# Substitutions in a nanobody designed against ClpS

The target was the ATP-dependent Clp protease adapter protein ClpS from Hyphomicrobiales.

Target sequence: MSQDDTVITPKTVIKPKVDKPKLYKVILFNDDYTPREFVEMILQAVFRTGDAVAHRIMITAHQKGSCVVAVYARDIAETKVTEAMDYAKEAGFPLMFTAEPEE

Starting nanobody, numbered sequentially rather than by an antibody scheme: DVQLVESGGGLVQAGGSLGLSCAASGTDFKILFLGWYRQAPGKQREMVATSFSEDSTNYADSAKGRFTISRDNAKNTVYLQMNSLKPEDTAVYYCNYLLQDSSGNPRHYWGQGTQVTVSS

Here is the predicted structure of the unmutated complex.
């Protein structure tokens, strides 16, 4: 079949999203370049952990490669991840967080 | 409101030394992080030296052994002593502070930049 008969079948079925509010976990990843004190400062300033919790999260990420930081609604989790990484990027560090569904 | 005032740039011969300073003014903030950055024409801004505390500093490889960051917390001032300068150190140098206001909101503040030119 050499001639493509382009039939635009409008697929107009827009199903309403079946919404349960999903919670998203924020995960910190270890890296070898971001100073540990900077990581702990970000955890406290952006994610509002206490000093001891921030230290434990940083140590766990160092030992295990990553650590869950907190759980939020999607928009809050994504906003805080973006803020944290922007602070780090502006300071020249490759600090990484993700926001992933908690299920 | 926070203002940063940089000083100390200028023209210097290769092998020479230059000291930069940057004072943060304003009230009701806590210094979370500070550092020196530079940008040569046509290049991206790069980290030179950073400080989280008096005992916690980091240096770019290009600065190690030649540059020293220091701070005076009573004056909210950061310094960069640059020794053994090379023509490739020619750039605009910027200070950066990450400050936390009384509401707990962190924000980066940048100085205006000071030109450092190293002639051969």
């Amino acid at each position: 079949m050499s001639q493509d008969d382009t039939v635009i079948t409008p697929k107009t079925v827009i199903k309403p999203k079946v919404d349960k509010p999903k919670l998203y976990k924020v995960i910190l990843f270890n890296d070898d370049y971001t100073p540990r004190e900077f990581v702990e400062m970000i955890l406290q300033a952006v994610f509002r952990t206490g000093d001891a919790v921030a230290h434990r999260i940083m140590i766990t990420a160092h030992q295990k490669g990553s650590c869950v930081v907190a759980v939020y609604a999607r928009d809050i989790a994504e906003t805080k991840v973006t803020e944290a990484m922007d602070y780090a990027k502006e300071a020249g560090f490759p600090l990484m967080f993700t926001a992933e569904p908690e299920e | 409101d926070v203002q940063l005032v940089e000083s100390g740039g200028g023209l210097v011969q290769a092998g020479g030394s230059l000291g930069l300073s940057c004072a943060a003014s304003g009230t009701d903030f806590k210094i979370l992080f500070l550092g020196w950055y530079r940008q040569a024409p046509g290049k991206q801004r790069e980290m030179v030296a950073t400080s989280f505390s008096e005992d916690s500093t980091n240096y770019a490889d290009s600065a190690k052994g030649r540059f020293t960051i220091s701070r005076d917390n009573a004056k909210n001032t950061v310094y960069l002593q640059m020794n053994s300068l090379k023509p490739e150190d020619t750039a605009v140098y910027y200070c950066n502070y990450l400050l936390q206001d009384s509401s707990g909101n962190p924000r980066h503040y940048w100085g205006q930049g000071t030109q450092v030119t190293v002639s051969s």

Every structure and every effect on binding described here was computed, not measured.

## CDR3 and its neighboring loops

The first candidate carried P106I in CDR3. The binder's Pro106 lay against the target's Tyr87 and hydrogen-bonded to it through its backbone. The calculation strongly disfavored the substitution, so the starting nanobody remained the best design so far. No reliable bound structure emerged. Proline restricts backbone rotation, and in this starting context the loop may have depended on that restraint.

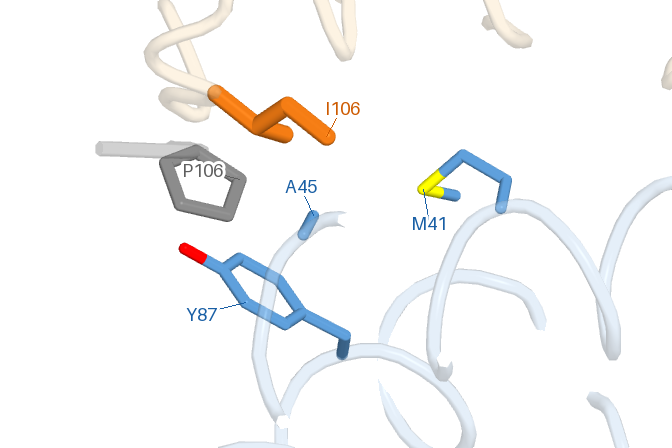
P106I near the target's Met41, Ala45 and Tyr87, with the old side chain gray, the new one orange and target residues blue. Throughout, dashed lines are the polar contacts of just the one model drawn; the text follows the consensus of the predictions, so the two can differ.

Next came L32Y, F52W, P106K and H108T together. The binder's Leu32 had touched the target's Met41, and its Phe52 had rested on the target's Glu37 and Phe38. On the CDR3 side, Pro106 met the target's Tyr87, while His108 hydrogen-bonded to that tyrosine's backbone and lay along the target's Tyr87, Glu90 and Ala91. This set was heavily disfavored and could not be placed with confidence. Larger rings may have crowded the interface, but no single substitution could be blamed.

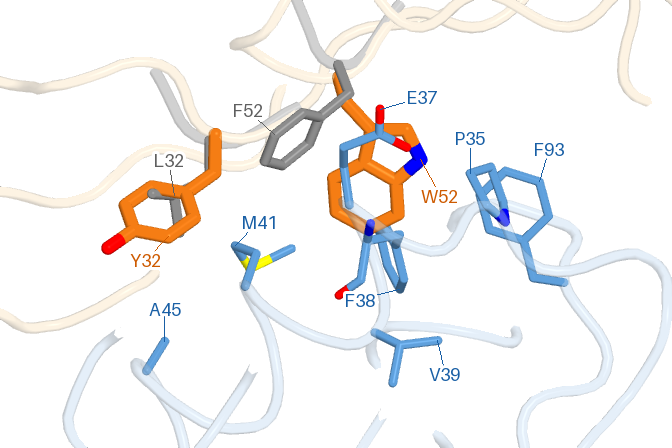
F52W and L32Y overlaid on the earlier pose, near the target's Pro35, Glu37, Phe38, Met41 and Phe93.

P106A put a small methyl side chain where the binder's proline had met the target's Tyr87. It was disfavored, though less severely than isoleucine, and its placement was uncertain. Alanine adds no bulk, so lost stiffness or lost contact surface seemed likelier than crowding.

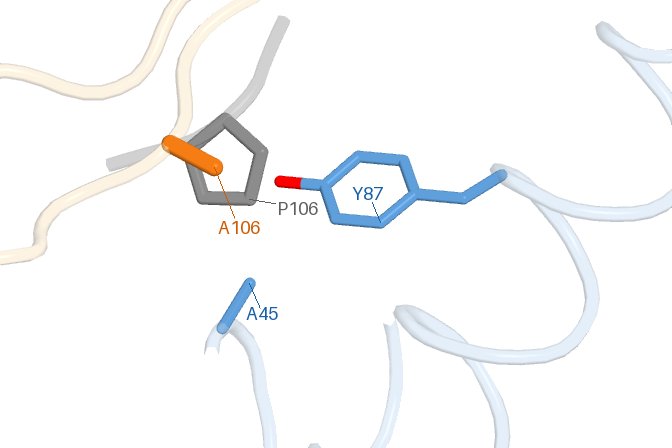
P106A beside the target's Ala45 and Tyr87.

With Q100Y, an aromatic ring replaced a CDR3 glutamine that only grazed the target's Ala45. The calculation disfavored it and gave no dependable complex. Losing so faint a contact hardly explained the result, though a stiff ring may have been awkward to accommodate at this edge.

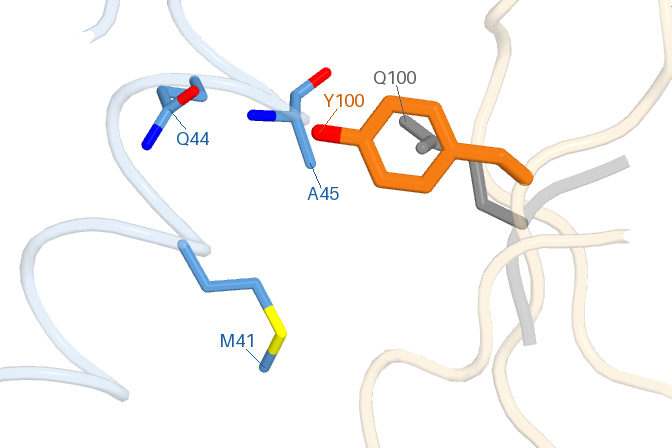
Q100Y near the target's Met41, Gln44 and Ala45.

F33K changed a CDR1 residue of the binder that nestled among the target's Phe38, Ala91 and Phe93. This candidate was strongly disfavored, with no trustworthy binding mode. That patch is nonpolar, and a lysine would probably have paid to shed water there while giving up the aromatic contact.

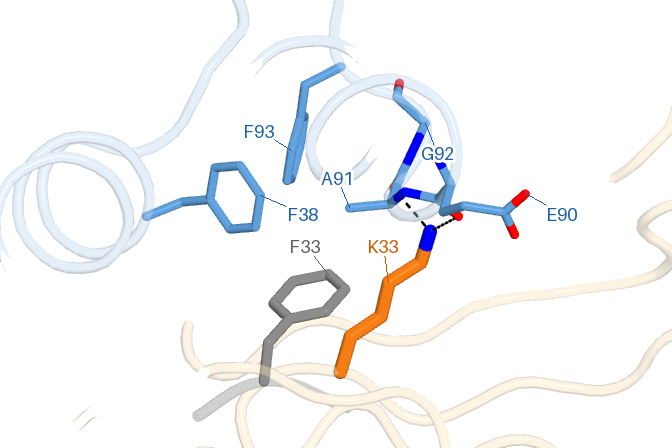
F33K with the target's Phe38, Glu90, Ala91, Gly92 and Phe93.

P106V tried a short, branched side chain in place of the binder's proline next to the target's Tyr87. The calculation disfavored valine too, and the complex was again poorly defined. Nonpolar character alone apparently did not make up for proline in the starting design.

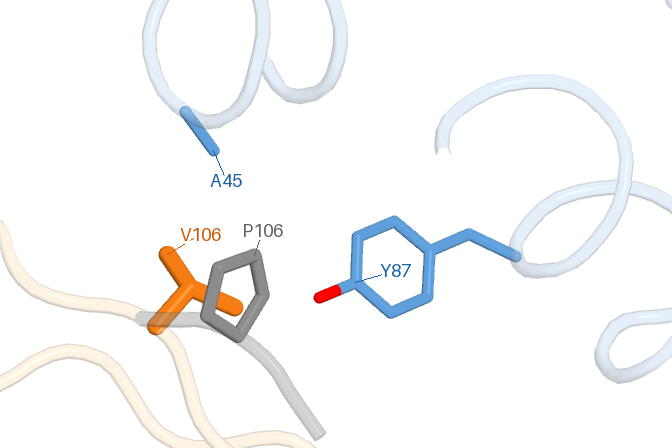
P106V next to the target's Ala45 and Tyr87.

Another candidate combined L98A, S103N, N105G and P106D, all in CDR3. The binder's Leu98 had sat against the target's Phe38, Met41 and Tyr87. Its Ser103 and Asn105 had brushed the target's Arg48, and its Pro106 had met the target's Tyr87. The combination was disfavored by a wide margin and yielded no convincing pose. Trimming the leucine and loosening the loop were both plausible causes.

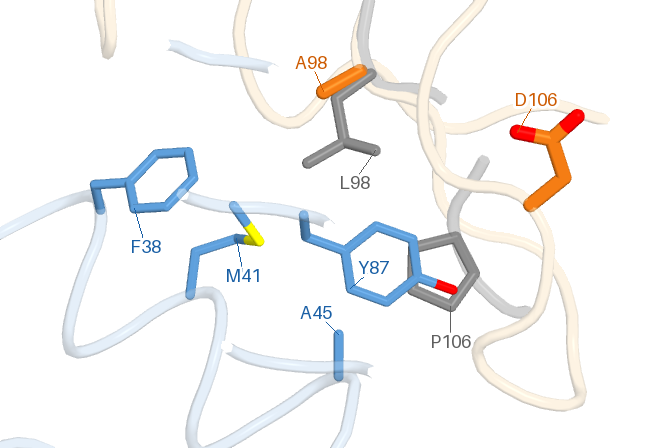
P106D and L98A superimposed on the earlier pose, with the target's Phe38, Met41, Ala45 and Tyr87.

## CDR1 and CDR2 around the target's Phe38

F33T, F52M, Q100I and S103H arrived together. The binder's Phe33 had contacted the target's Phe38, Ala91 and Phe93, and its Phe52 the target's Glu37 and Phe38. Its Gln100 and Ser103 had only skimmed the target's Ala45 and Arg48, respectively. The calculation strongly disfavored this group and left its position unresolved. The small, polar threonine may have left the aromatic patch uncovered, although its effect was not isolated.

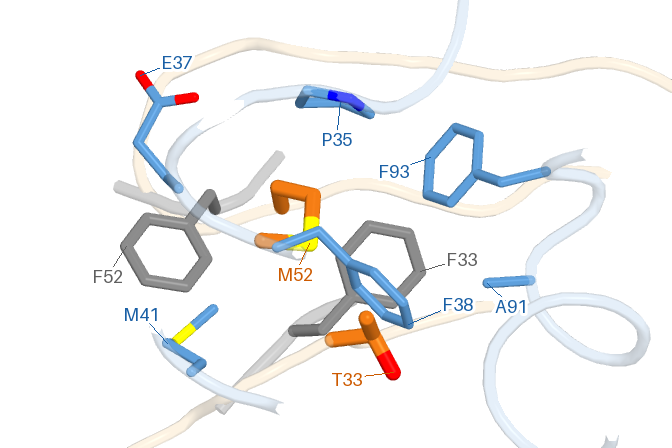
F52M and F33T near the target's Pro35, Glu37, Phe38, Met41, Ala91 and Phe93.

The following candidate held S56R, S103V, G104K and P106S. The binder's Ser56 had hydrogen-bonded to the target's Glu37, and its Pro106 to the target's Tyr87. Its Ser103 and Gly104 had lightly touched the target's Arg48, the glycine also reaching the target's Ala45. Heavily disfavored, this candidate had no credible bound model. Lysine near the target's arginine could have been repelled, and replacing both glycine and proline could have reshaped CDR3.

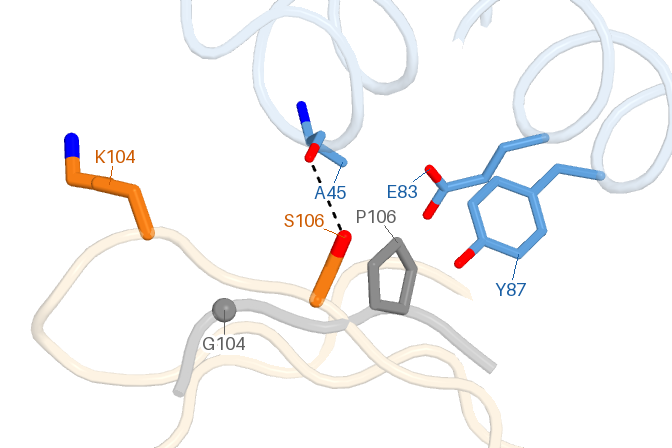
P106S and G104K near the target's Ala45, Glu83 and Tyr87.

L32M, S56T, N58I and Q100P touched all three loops. The binder's Leu32 had leaned on the target's Met41, and its Ser56 had bonded to the target's Glu37. Its Asn58 and Gln100 had made glancing contact with the target's Pro35 and Ala45, respectively. The result was strongly disfavored, and the model could not settle the complex. A new proline might have distorted CDR3, but the old contacts did not identify a cause.

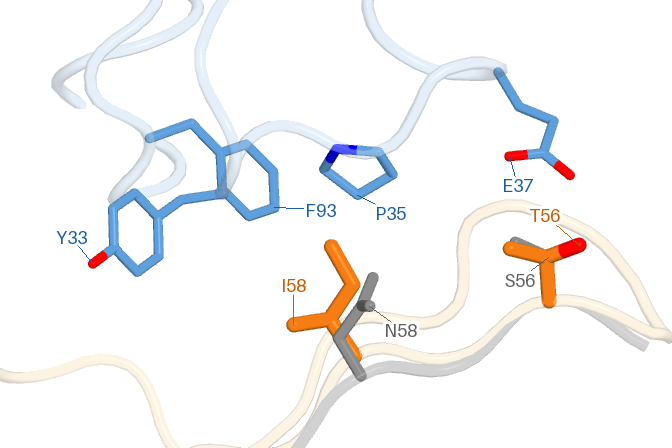
N58I and S56T laid over the earlier pose, with the target's Tyr33, Pro35, Glu37 and Phe93.

Then came L32R, F33Y, F52L and N105S. The binder's Leu32 had touched the target's Met41, and its Phe33 the target's Phe38, Ala91 and Phe93. Its Phe52 had met the target's Glu37 and Phe38, while its Asn105 just reached the target's Arg48. Once more the calculation strongly disfavored the set and offered no reliable placement. A charge and a hydroxyl facing nonpolar surface may both have been costly.

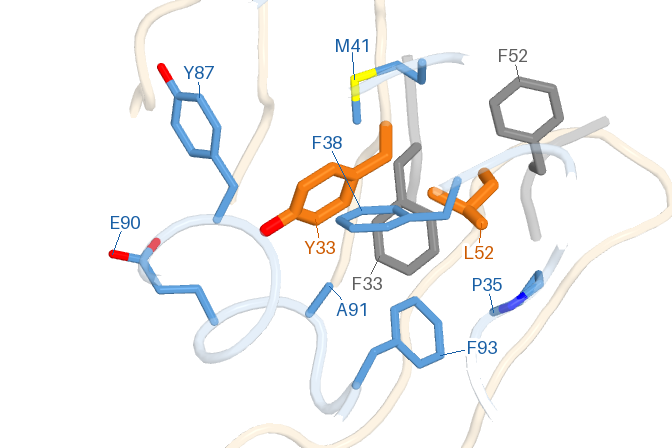
F33Y and F52L among the target's Pro35, Phe38, Met41, Tyr87, Ala91 and Phe93.

L32G, T50A, F52I and S56T formed the next candidate. The binder's Leu32 had covered the target's Met41, and its Thr50 had grazed the target's Phe93. Its Phe52 had lain against the target's Glu37 and Phe38, with its Ser56 bonded to that glutamate. This set was also sharply disfavored, its pose uncertain. Glycine removed the side chain facing the methionine, a possible cause that could not be separated from the CDR2 changes.

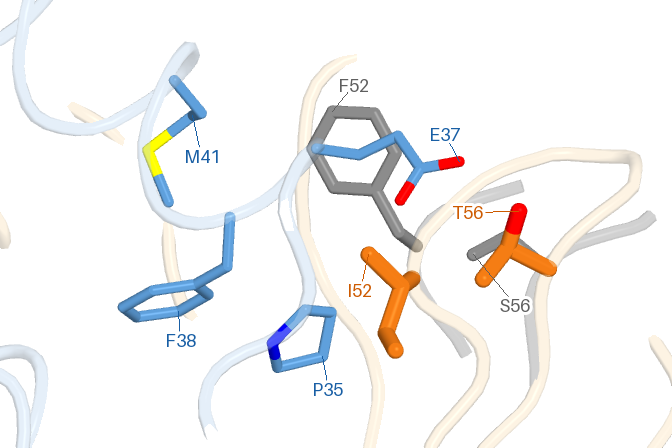
F52I and S56T placed on the earlier pose, beside the target's Pro35, Glu37, Phe38 and Met41.

F33R, on its own, put arginine where the binder's ring had met the target's Phe38, Ala91 and Phe93. The calculation disfavored it strongly and produced no dependable pose. Arginine can stack on aromatic rings, but the parallel with lysine suggested that this site tolerated positive charge poorly.

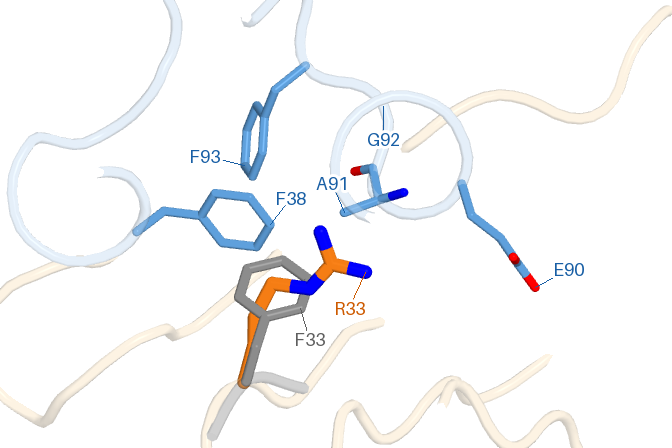
F33R overlaid on the earlier pose, with the target's Phe38, Glu90, Ala91, Gly92 and Phe93.

## The ends of CDR3 and the target's Tyr87

L98M was made on the still unchanged starting design, whose Leu98 contacted the target's Phe38, Met41 and Tyr87. The calculation was essentially indifferent, and leucine was kept. The binder's Met98 retained the target's Met41 and Tyr87 but lost its Phe38. A nonpolar side chain of similar size evidently served about as well.

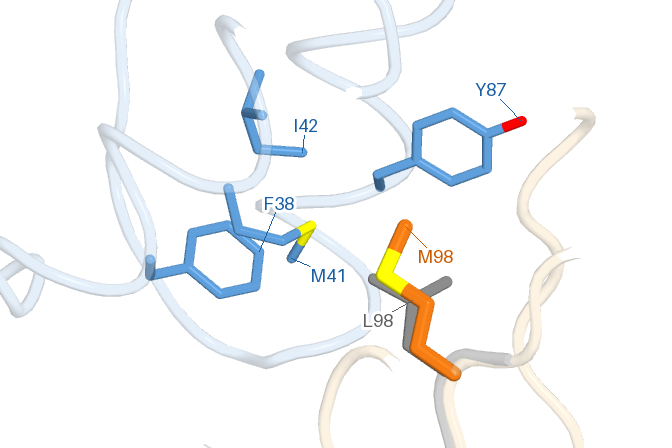
L98M among the target's Phe38, Met41, Ile42 and Tyr87.

L98G removed the binder side chain that lay against the target's Phe38, Met41 and Tyr87. This was strongly disfavored, and no well-defined complex remained. Glycine probably left a cavity and made the base of CDR3 more flexible, consistent with the poor showing of the candidate containing L98A.

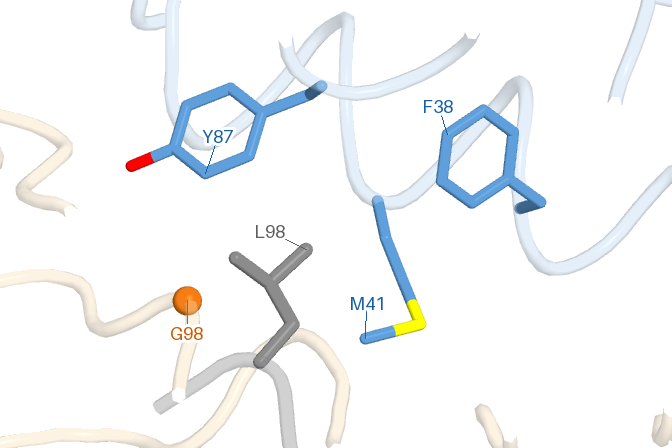
L98G with the target's Phe38, Met41 and Tyr87.

H108F exchanged one ring for another. The binder's His108 had hydrogen-bonded to the backbone of the target's Tyr87 while lying across the target's Tyr87, Glu90 and Ala91. The calculation favored the substitution, making this the best design so far. The binder's Phe108 touched the same residues without the hydrogen bond. Burying a nonpolar ring there was probably worth more than a polar interaction that had to compete with water.

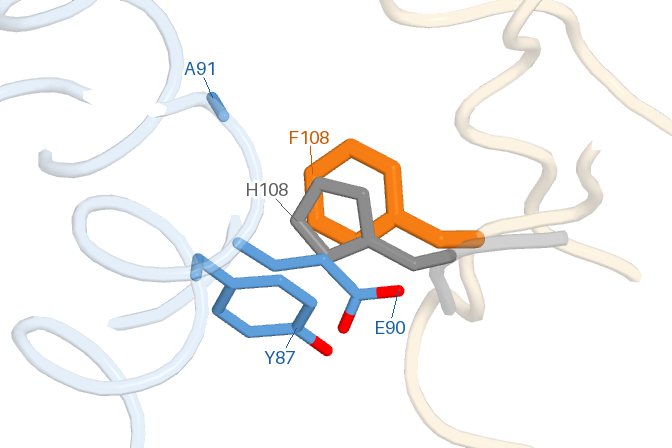
H108F against the target's Tyr87, Glu90 and Ala91.

## CDR2 and the rim of the interface

With H108F in place, the next candidate added L34A, F52P, D55G and P106A. The binder's Leu34 and Asp55 had no persistent target contact, and its Phe52 rested on the target's Glu37 and Phe38. Its Pro106 touched the target's Ala45 and Tyr87, keeping the backbone hydrogen bond to the tyrosine. The set was heavily disfavored and could not be positioned reliably. P106A had already been disfavored alone, and the new proline and glycine may have disturbed CDR2.

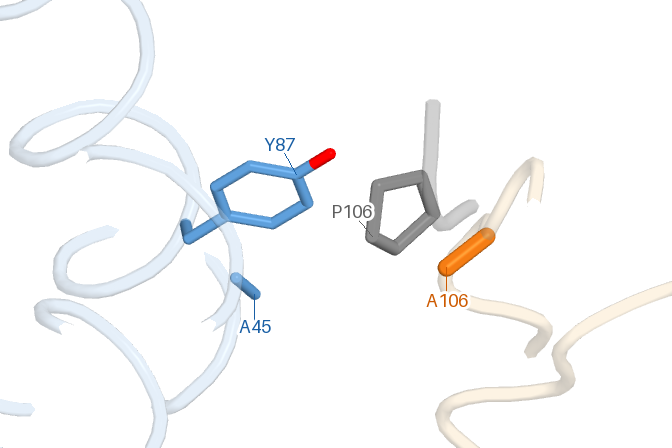
P106A superimposed on the earlier pose, beside the target's Ala45 and Tyr87.

F52V, also made on the H108F design, shrank the binder residue facing the target's Glu37 and Phe38. It was strongly favored by the calculation and became the best design so far. The binder's Val52 kept both neighbors, and its Ser56 now also nestled against the target's Glu37. The compact side chain may have let CDR2 sit closer. Leucine, isoleucine and the other replacements here had appeared only in mixed candidates, so their own merits remained unknown.

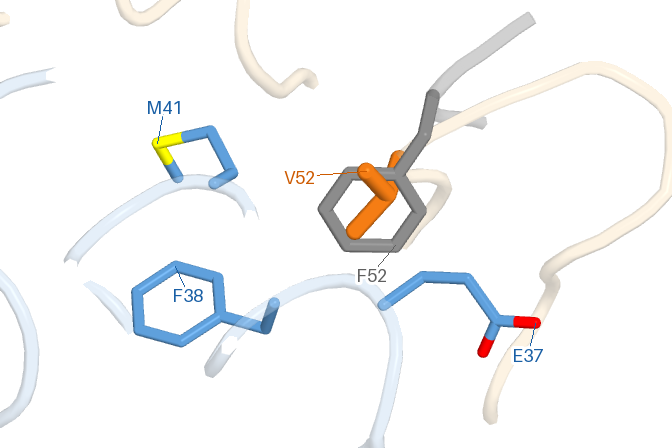
F52V next to the target's Glu37, Phe38 and Met41.

L34M, N58H, Q100E and P106I were then added to the design carrying H108F and F52V. The binder's Leu34 had no lasting target contact, its Asn58 lay on the target's Pro35, and its Gln100 now grazed the target's Arg48. Its Pro106 still touched and hydrogen-bonded to the target's Tyr87. The calculation favored this combination, and all four substitutions were kept.

The binder's Glu100 formed a salt bridge with the target's Arg48, and its His58 spanned the target's Pro35 and Phe93. Its Ile106 contacted the target's Ala45 and Tyr87 with the backbone hydrogen bond intact. Its Met34 made no steady contact, while its Val52 gained the target's Met41. Charge pairing and broader coverage plausibly helped, but no substitution could be credited alone. P106I had been strongly disfavored in the starting design, so its effect apparently depended on the surrounding sequence.

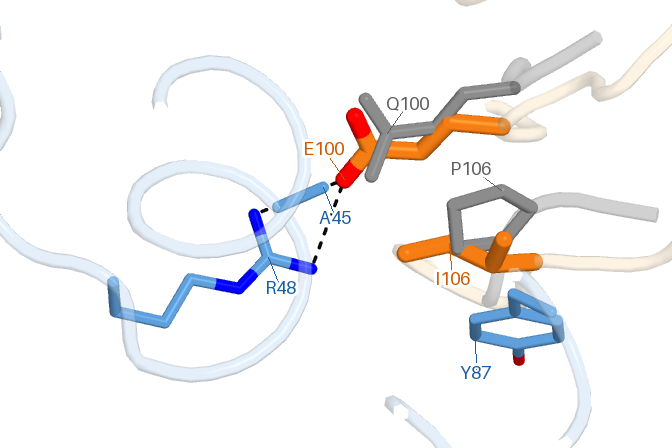
P106I and Q100E near the target's Ala45, Arg48 and Tyr87.

## The whole interface

The best design overall carried L34M, F52V, N58H, Q100E, P106I and H108F. The calculation strongly favored it over the start and modelled its interface with confidence.

Final sequence: DVQLVESGGGLVQAGGSLGLSCAASGTDFKILFMGWYRQAPGKQREMVATSVSEDSTHYADSAKGRFTISRDNAKNTVYLQMNSLKPEDTAVYYCNYLLEDSSGNIRFYWGQGTQVTVSS

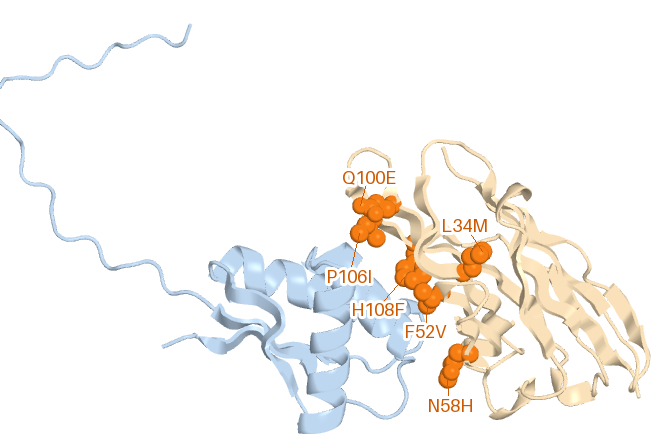
The final complex, with the target pale blue, the binder pale orange and side chains that differ from the start as orange spheres.

The predictions favored nonpolar coverage of the target's Phe38, Met41, Tyr87, Ala91 and Phe93. On the binder, that meant keeping Phe33, using leucine or methionine at 98, and choosing phenylalanine at 108 and compact valine at 52. The binder's Leu32 also stayed against the target's Met41, though it was never varied alone.

Around that core, the favored design paired the binder's Glu100 with the target's Arg48 and laid the binder's His58 over the target's Pro35 and Phe93. It retained hydrogen bonds from the binder's Ser56, Trp110 and Tyr37 to the target's Glu37, Glu90 and Ala91 backbone, respectively, and from the backbone of binder position 106 to the target's Tyr87.

In the binder, the predictions argued against positive charge at 33, glycine at 98 and tyrosine at 100. They favored proline at 106 in the starting context, and accepted isoleucine there only alongside other changes.